Reshaping a minibinder against an archaeal exosome protein

The target is an exosome protein, or one domain of it, from unclassified Candidatus Bathyarchaeota: MASRRVSSVDITFFSYATEEPAKVFSAVNNILPPELRDKVEFKQTRLKGYFGNPILSYRGSVRRDDAYKLLKHVLTNLPETDLRLLLSRLSLHTDRGSLYMRLDKQYAFLGKLKLCHSDPIRLRVKFKVRDVEGITTILNEMVGKT

The starting binder has 83 residues: SNEEEDEDLSEEEDEEIEKEDERNEKKAEKLLEKAKKLLKKFPKLAEKGEEFIAQMAPRKHLKAAKKFLKFAKKLAKKNKLLQ

Predicted complex (target, then binder):
């Protein structure tokens, strides 16, 4: 039921010259549920930072059932405090039917999900509903209130 | 074929949204750096403002950064007068 209302998840992240590429991709794979690992194709774009340093930008997408699985995996594996903060401030994280979540690369490398504010693995979850109330209903259904 | 055509148009629209969001995020980062410089004597306040803005959907970053910079300018001016 909720899977029909999740259209896609876009995954974006940077890889800096000072980072080991294999570790960055390991972190991204750890965010994915097992059935999606190594299945997401990422498009690379080369950027330059303020000091001319090379930065690689990666973008990938999962659709429909895979998007639902990814979103559910993230919501159910976030620390309760992070999930509560996200849900209590959902209008800040949503725009035009999309929900934005930012996950810590260092925690992800260690196999943990943690919300962050800098240098994230960014998820843009696109829903078929546009309003915050509709998105709230979907998220609550996915995490299963006790 | 209609689904493919609709998907292609949606992908182009998504790319334009992402490019606009990226541009706005870059502008917001510049404003945040300016605000952080003005709030050198209030580092925890600068950190909290940055965290609050960073959690928001990207389109909201620029407006929030403008408001934060306006706040930082007022606080810096007030602090300067009290010195």
């Amino acid at each position: 039921m909720a899977s029909r209302r999740v259209s896609s998840v876009d995954i974006t992240f940077f890889s800096y010259a000072t980072e080991e590429p294999a570790k960055v991709f390991s972190a991204v794979n750890n965010i994915l549920p097992p059935e999606l690992r190594d299945k997401v194709e990422f498009k690379q774009t080369r950027l330059k930072g303020y000091f001319g340093n090379p930065i690689l930008s990666y973008r990938g997408s999962v659709r429909r059932d895979d998007a639902y699985k990814l979103l559910k995996h993230v919501l159910t594996n976030l620390p309760e405090t992070d999930l509560r903060l996200l849900l209590s401030r959902l209008s800040l994280h949503t725009d035009r039917g999309s929900l934005y979540m930012r996950l810590d690369k260092q925690y992800a490398f260690l196999g943990k999900l943690k919300l962050c504010h800098s240098d994230p693995i960014r998820l843009r979850v696109k829903f078929k509903v546009r309003d915050v109330e509709g998105i709230t209903t979907i998220l609550n259904e996915m995490v299963g209130k006790t | 074929s209609n689904e493919e055509e609709d998907e292609d148009l949606s992908e182009e629209e998504d790319e334009e949204i992402e490019k606009e969001d990226e541009r706005n995020e870059k502008k917001a980062e510049k404003l945040l750096e300016k605000a952080k410089k003005l709030l050198k004597k209030f580092p925890k306040l600068a950190e909290k403002g940055e965290e609050f803005i960073a959690q928001m959907a990207p389109r909201k970053h620029l407006k929030a950064a403008k408001k934060f910079l306006k706040f930082a300018k007022k606080l810096a001016k007030k602090n300067k007068l009290l010195q």

The binder's first helix meets a basic patch on the target's strands, including Arg59, Arg102, Arg124 and Lys126. Its second and third helices and their connecting loop lie against target Ser91 to Arg96, Tyr100 and His117. All structures and outcomes here are computed predictions, not measurements. Each design is built on and compared with the best so far, called the working design, and swapped residues are always the binder's.

1. For tyrosine in place of Glu18, leucine in place of Pro58 and asparagine in place of His61, the model expects binding to fall sharply. Glu18 forms salt bridges with target Arg59 and Arg124, Pro58 rests on target Tyr100, and His61 only grazes target Arg102. The variant has no reliable pose, so lost charge pairing and a loosened start to helix 3 are only possible causes.

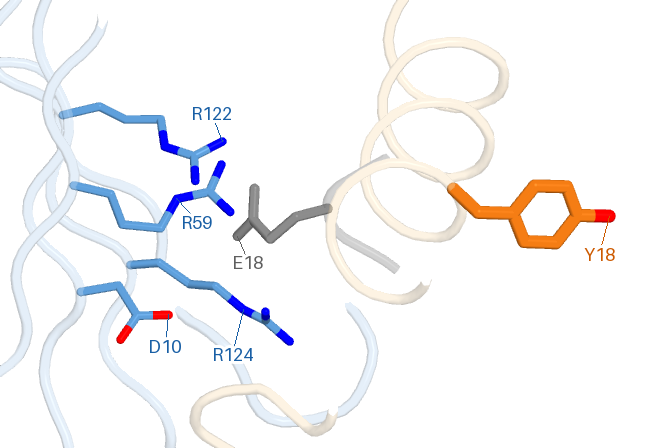
Tyrosine in place of Glu18, overlaid on the earlier pose near target Asp10, Arg59 and Arg124, with old side chains gray, new ones orange and target residues blue. Each close-up shows one of several predicted models, with close polar atoms joined by dashes; the description keeps to bonds found in a majority of the models.

2. With methionine in place of Lys30 and isoleucine in place of Ala57, predicted binding deteriorates. Lys30 has no lasting contact, whereas Ala57, in the connecting loop, hydrogen-bonds backbone to backbone with target Leu92 and nestles against Thr94 and Tyr100. A branched side chain may crowd that spot, though the new pose is uncertain.

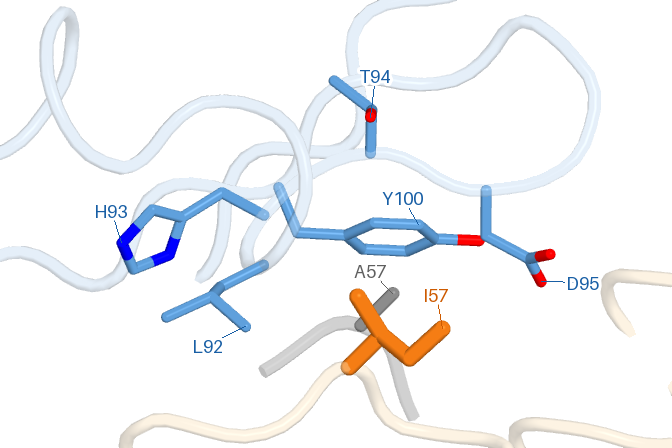
Isoleucine in place of Ala57, near target Leu92, Thr94 and Tyr100.

3. I'd call leucine in place of Pro58 with tyrosine in place of Arg59 a heavy loser for predicted binding. Tyrosine cannot keep binder Arg59's salt bridge with target Asp95, and the proline against target Tyr100 is gone again. With no dependable pose, either swap could be responsible.

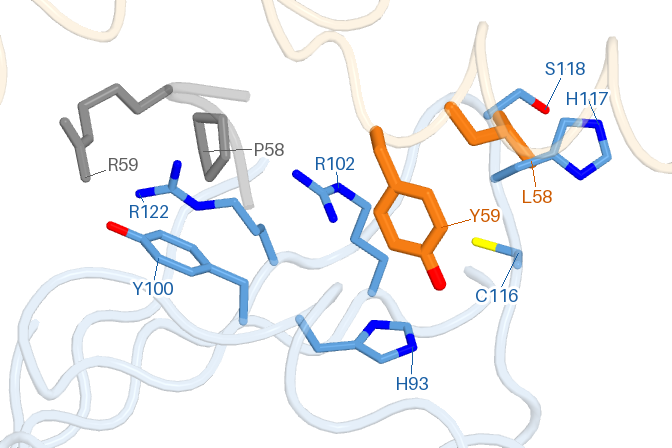
Leucine in place of Pro58 and tyrosine in place of Arg59, overlaid on the earlier pose near target Tyr100 and Arg102.

4. With glutamate in place of Asp21 and arginine in place of both Glu51 and Gln55, the modelled binder plausibly binds much worse. Asp21 pairs with target Arg96, while in helix 2 Glu51 and Gln55 lean on target His117 and His93 respectively. The model cannot place the variant confidently, and added positive charge may suit this basic surface poorly.

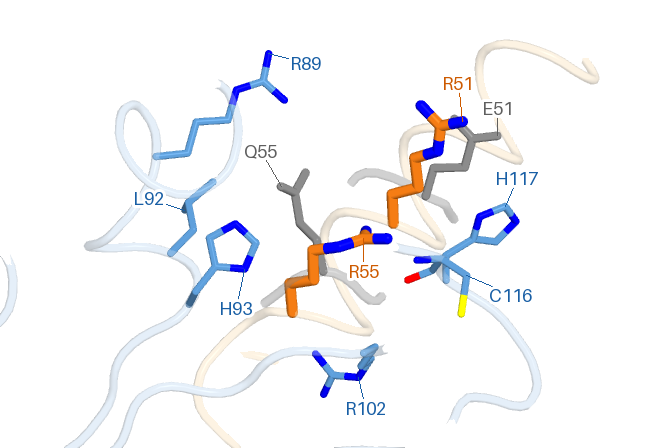
Arginine in place of Glu51 and Gln55, overlaid on the earlier pose near target His93, Arg102 and His117.

5. For glutamine in place of Glu5, asparagine in place of Asp6 and lysine in place of Arg23, the model expects binding to rise. Asp6, in the N-terminal loop, has no steady partner, but Asn6 hydrogen-bonds to the backbone of target Lys128 and lies against Lys128 and Arg130. Positions 5 and 23 stay unengaged, so Asn6 is the likeliest contributor, though untested alone. This becomes the working design.

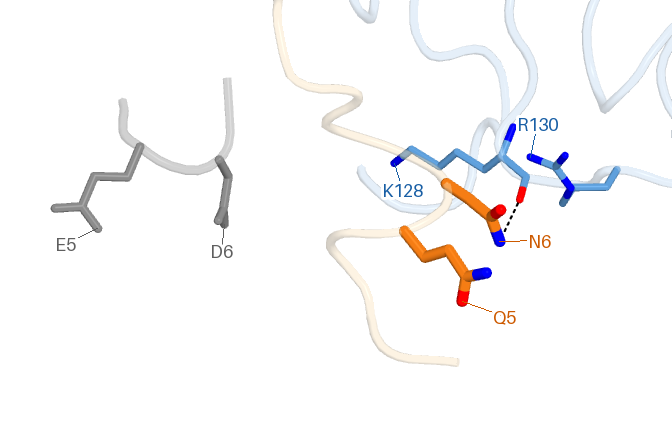
Glutamine in place of Glu5 and asparagine in place of Asp6, with the old binder overlaid on the new pose near target Lys128 and Arg130.

6. After serine in place of Glu51 and lysine in place of Gln55, predicted binding deteriorates greatly, and no clear pose emerges. Serine shortens the side chain resting on target His117, and lysine brings positive charge near target Arg102. Design 4 changes both positions too, so their effects remain entangled.

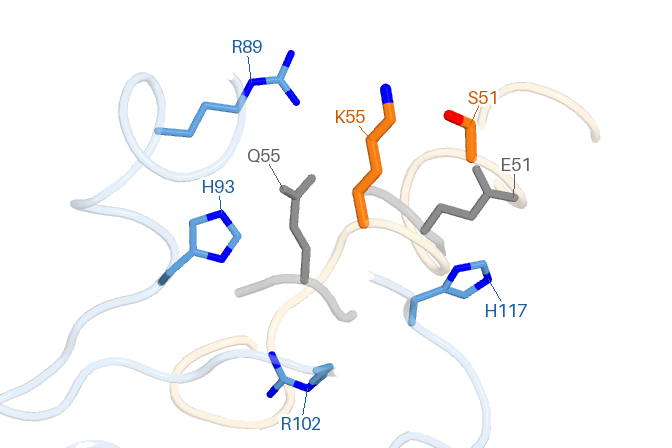
Serine in place of Glu51 and lysine in place of Gln55, overlaid on the earlier pose near target His93, Arg102 and His117.

7. I'd call proline in place of Glu7, arginine in place of Asp14, methionine in place of Glu18 and glutamine in place of Glu51 a major predicted loss. On the target, Glu7 pairs with Lys128, Asp14 with Arg124 and Lys126, and Glu18 with Arg59, Arg122 and Arg124, while Glu51 touches His117. Removing four acids and reversing one charge probably costs too much attraction, and the pose becomes unreliable.

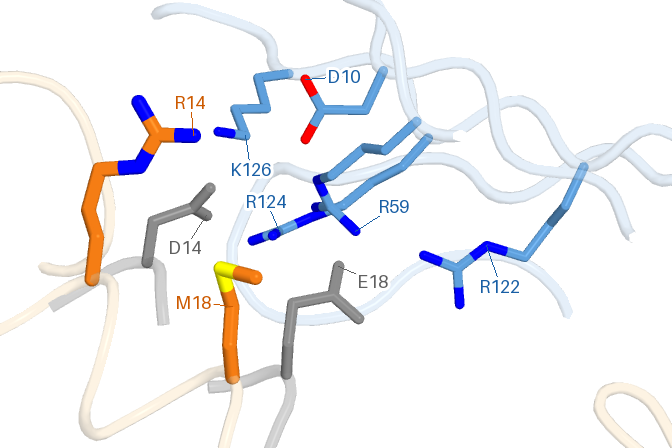
Arginine in place of Asp14 and methionine in place of Glu18, overlaid on the earlier pose near target Arg59, Arg124 and Lys126.

8. With serine in place of Asn6, arginine in place of Ala54 and threonine in place of Arg59, the binder is predicted to bind far worse. The swaps alter the contact with target Lys128, put a long cation beside target Arg102 and His117, and remove the charged partner of target Asp95. No trustworthy pose shows which matters most.

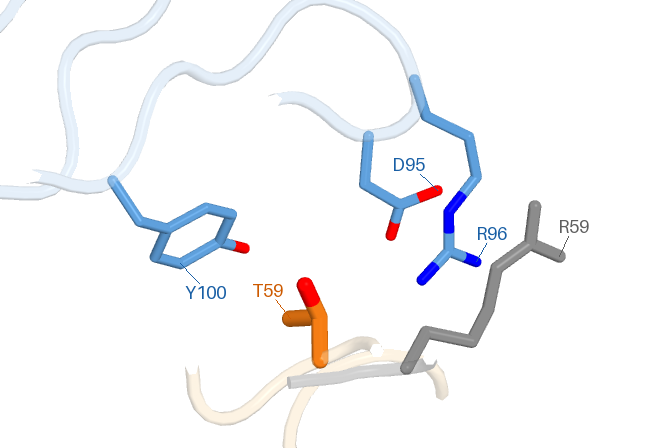
Threonine in place of Arg59, overlaid on the earlier pose near target Asp95 and Arg96.

9. For glutamate in place of Gln5 and arginine in place of Glu18, the model expects binding to rise. Position 5 still has no steady contact. Glu18 pairs with three target arginines but sits near the like-charged target Asp10, whereas Arg18 bridges to Asp10 and lies along target Arg59, despite the positive charges nearby. Binder Glu11 and Glu15 gain bridges to target Arg63 and Arg59 respectively, while binder Asp21 loses its bridge to target Arg96. This new charge pairing may explain the gain, and both swaps enter the working design.

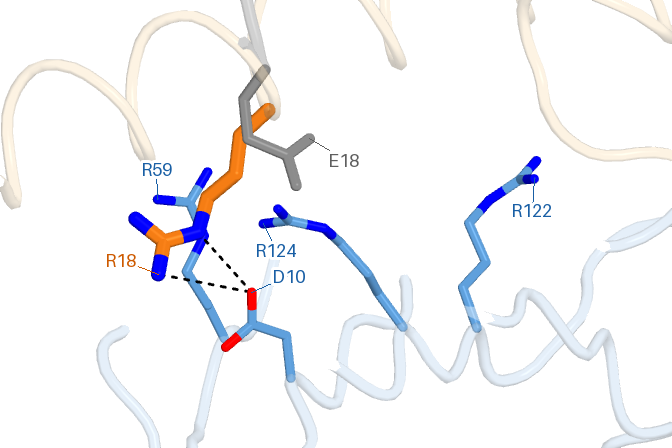
Arginine in place of Glu18, near target Asp10, Arg59, Arg122 and Arg124.

10. With isoleucine in place of Asp14, tryptophan in place of Glu25, tyrosine in place of Phe52 and glycine in place of Ala54, predicted binding deteriorates steeply. The binder adopts another pose, with Tyr52 on target Tyr50 and Phe51 instead of Arg89 and Leu92, and the other three positions disengaged. Losing the salt bridges from Asp14 to target Arg124 and Lys126, and from Glu25 to target Arg102 and Arg122, may help unseat it.

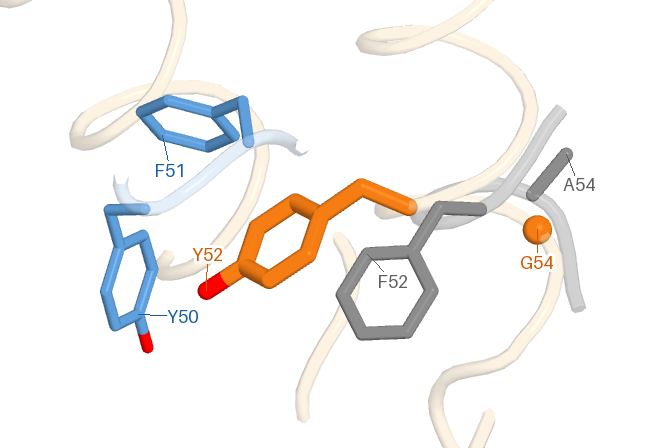
Tyrosine in place of Phe52 and glycine in place of Ala54, with the old binder overlaid on the new pose near target Tyr50 and Phe51.

11. I'd call glycine in place of Asp8, alanine in place of Lys48, serine in place of Ala54 and leucine in place of Gln55 a winner for predicted binding. Positions 8 and 48 have little or no contact, and Ser54 keeps alanine's contacts with target Arg102 and His117. Leu55 retains backbone hydrogen bonds to target His93 and Arg102, but gives up glutamine's packing on His93 and hydrogen bond to Cys116 to settle against Cys116 and His117. That nonpolar fit may help, though no swap is isolated. Binder Ile17 gains contact with target Arg96, while the bridges from Glu11 and Arg18 disappear. All four swaps join the working design.

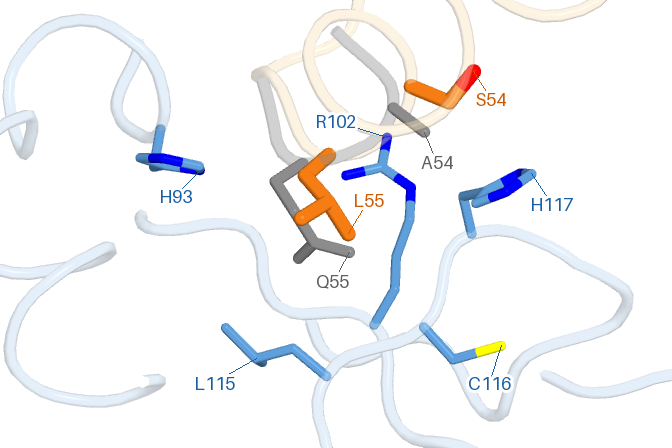
Serine in place of Ala54 and leucine in place of Gln55, near target His93, Arg102, Cys116 and His117.

12. With aspartate in place of Glu4 and threonine in place of Glu25, the modelled binder plausibly binds about the same. Position 4 loses only glancing contacts with target Arg4 and Lys128. Thr25 merely brushes target Arg102 and Arg122, so glutamate's salt bridges there seem dispensable. Neither swap is kept.

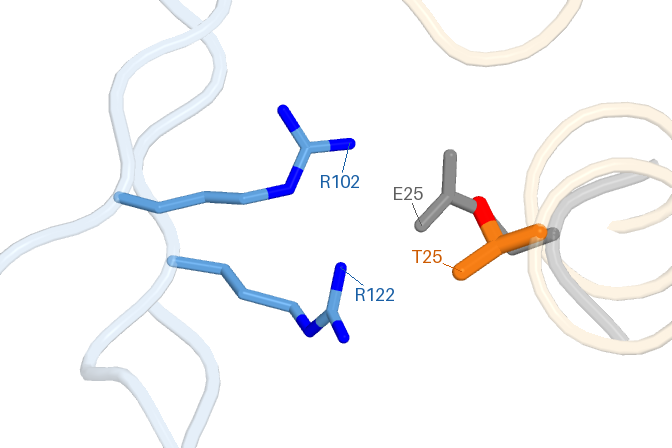
Threonine in place of Glu25, near target Arg102 and Arg122.

13. For threonine in place of Glu25 and asparagine in place of Gln83, the model expects binding to hold. The terminal residue stays free of the target, and Thr25 again gives up the bridges at no evident cost. The working design stands.

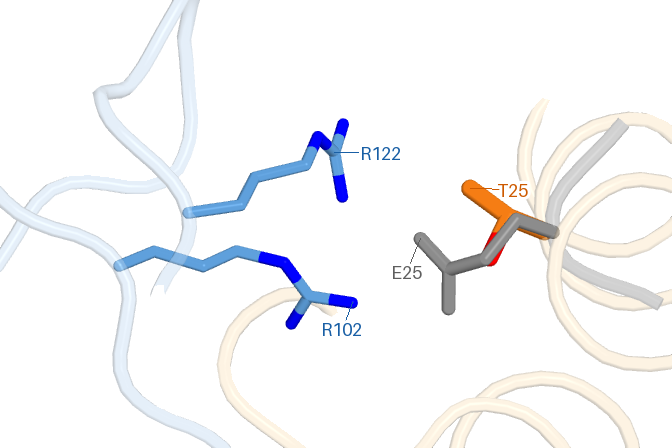
Threonine in place of Glu25, beside target Arg102 and Arg122.

14. After isoleucine in place of Phe52 and arginine in place of Ser54, predicted binding deteriorates severely. Ile52 loses the aromatic ring's contact with target Arg89. Arg54 still touches target His117 but loses the backbone hydrogen bond to target Arg102, perhaps through bulk or repulsion. Binder Glu29 also parts from target Arg122, and Arg18's renewed bridge to target Asp10 does not compensate.

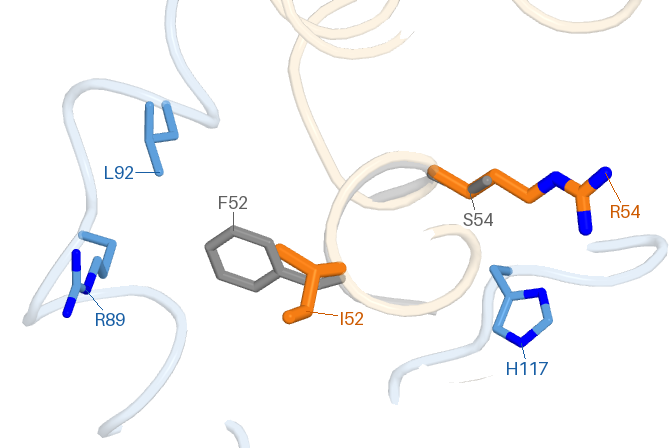
Isoleucine in place of Phe52 and arginine in place of Ser54, near target Arg89, Leu92 and His117.

15. I'd call tyrosine in place of Arg18, threonine in place of Asp21 and arginine in place of Pro58 a big predicted loser. The pose changes, and none of the three holds a target contact. Beforehand, Arg18 lies on target Arg59 while Asp21 and Pro58 both press on target Tyr100, Asp21 adding a hydrogen bond. Disturbing both partners of that ring may release the binder.

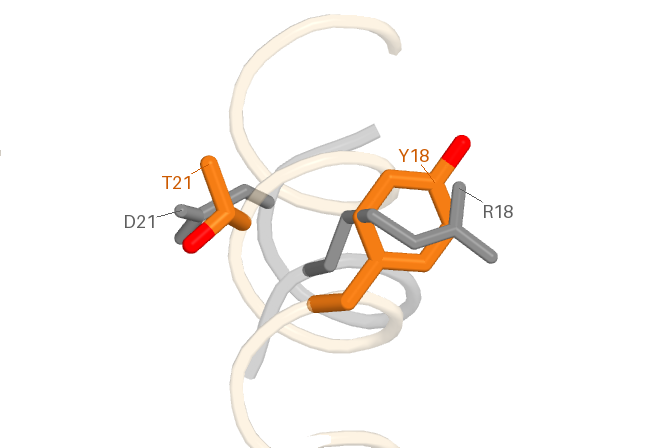
Tyrosine in place of Arg18 and threonine in place of Asp21, with the old binder overlaid on the new pose and no target residue close enough to draw.

16. With aspartate in place of Glu4, isoleucine in place of Glu25 and alanine in place of Ser54, the binder is expected to bind worse. Asp4 only skims target Lys128, Ile25 trades salt bridges for packing on target Arg122, and Ala54 keeps serine's contacts. Since threonine also drops those bridges, the contacts do not explain the decline. A nonpolar residue among arginines, or the missing serine hydroxyl, may matter.

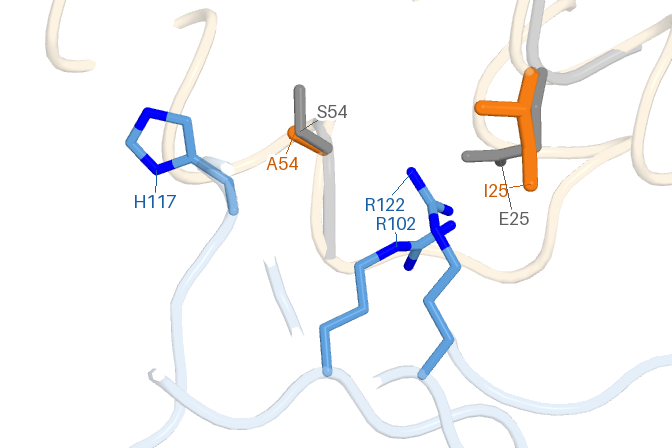
Isoleucine in place of Glu25 and alanine in place of Ser54, near target Arg102, His117 and Arg122.

The best overall is design 11, predicted to bind far better than the start, with a confidently modelled interface. It carries Asn6, Gly8, Arg18, Lys23, Ala48, Ser54 and Leu55: SNEEENEGLSEEEDEEIRKEDEKNEKKAEKLLEKAKKLLKKFPKLAEAGEEFISLMAPRKHLKAAKKFLKFAKKLAKKNKLLQ

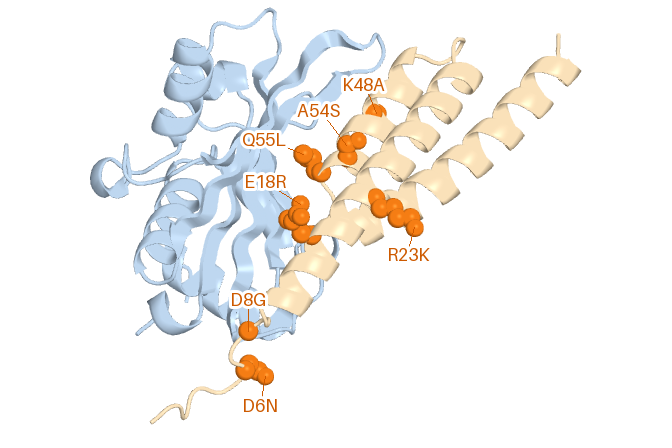
The final complex, with the target pale blue, the binder pale orange and side chains that differ from the start as orange spheres.

Though drawn from combined swaps, the predictions favor an interface centred on binder positions 52 to 60, with backbone hydrogen bonds to target Leu92, His93 and Arg102. They favor phenylalanine at 52 against target Arg89, a small residue such as serine at 54, and leucine at 55 against target Cys116 and His117. Alanine at 57 and proline at 58 suit target Tyr100, arginine at 59 pairs with target Asp95, and lysine at 60 reaches the target backbone at Ser91 and Thr94.

Along helix 1, they favor an acid at 14 for target Arg124 and Lys126, arginine at 18, aspartate at 21 beside target Tyr100, and a polar residue, glutamate or threonine, at 25. They argue against long cations at 54 or 55, larger side chains at 57, replacing Pro58 or binder Arg59, and removing several interface acids at once.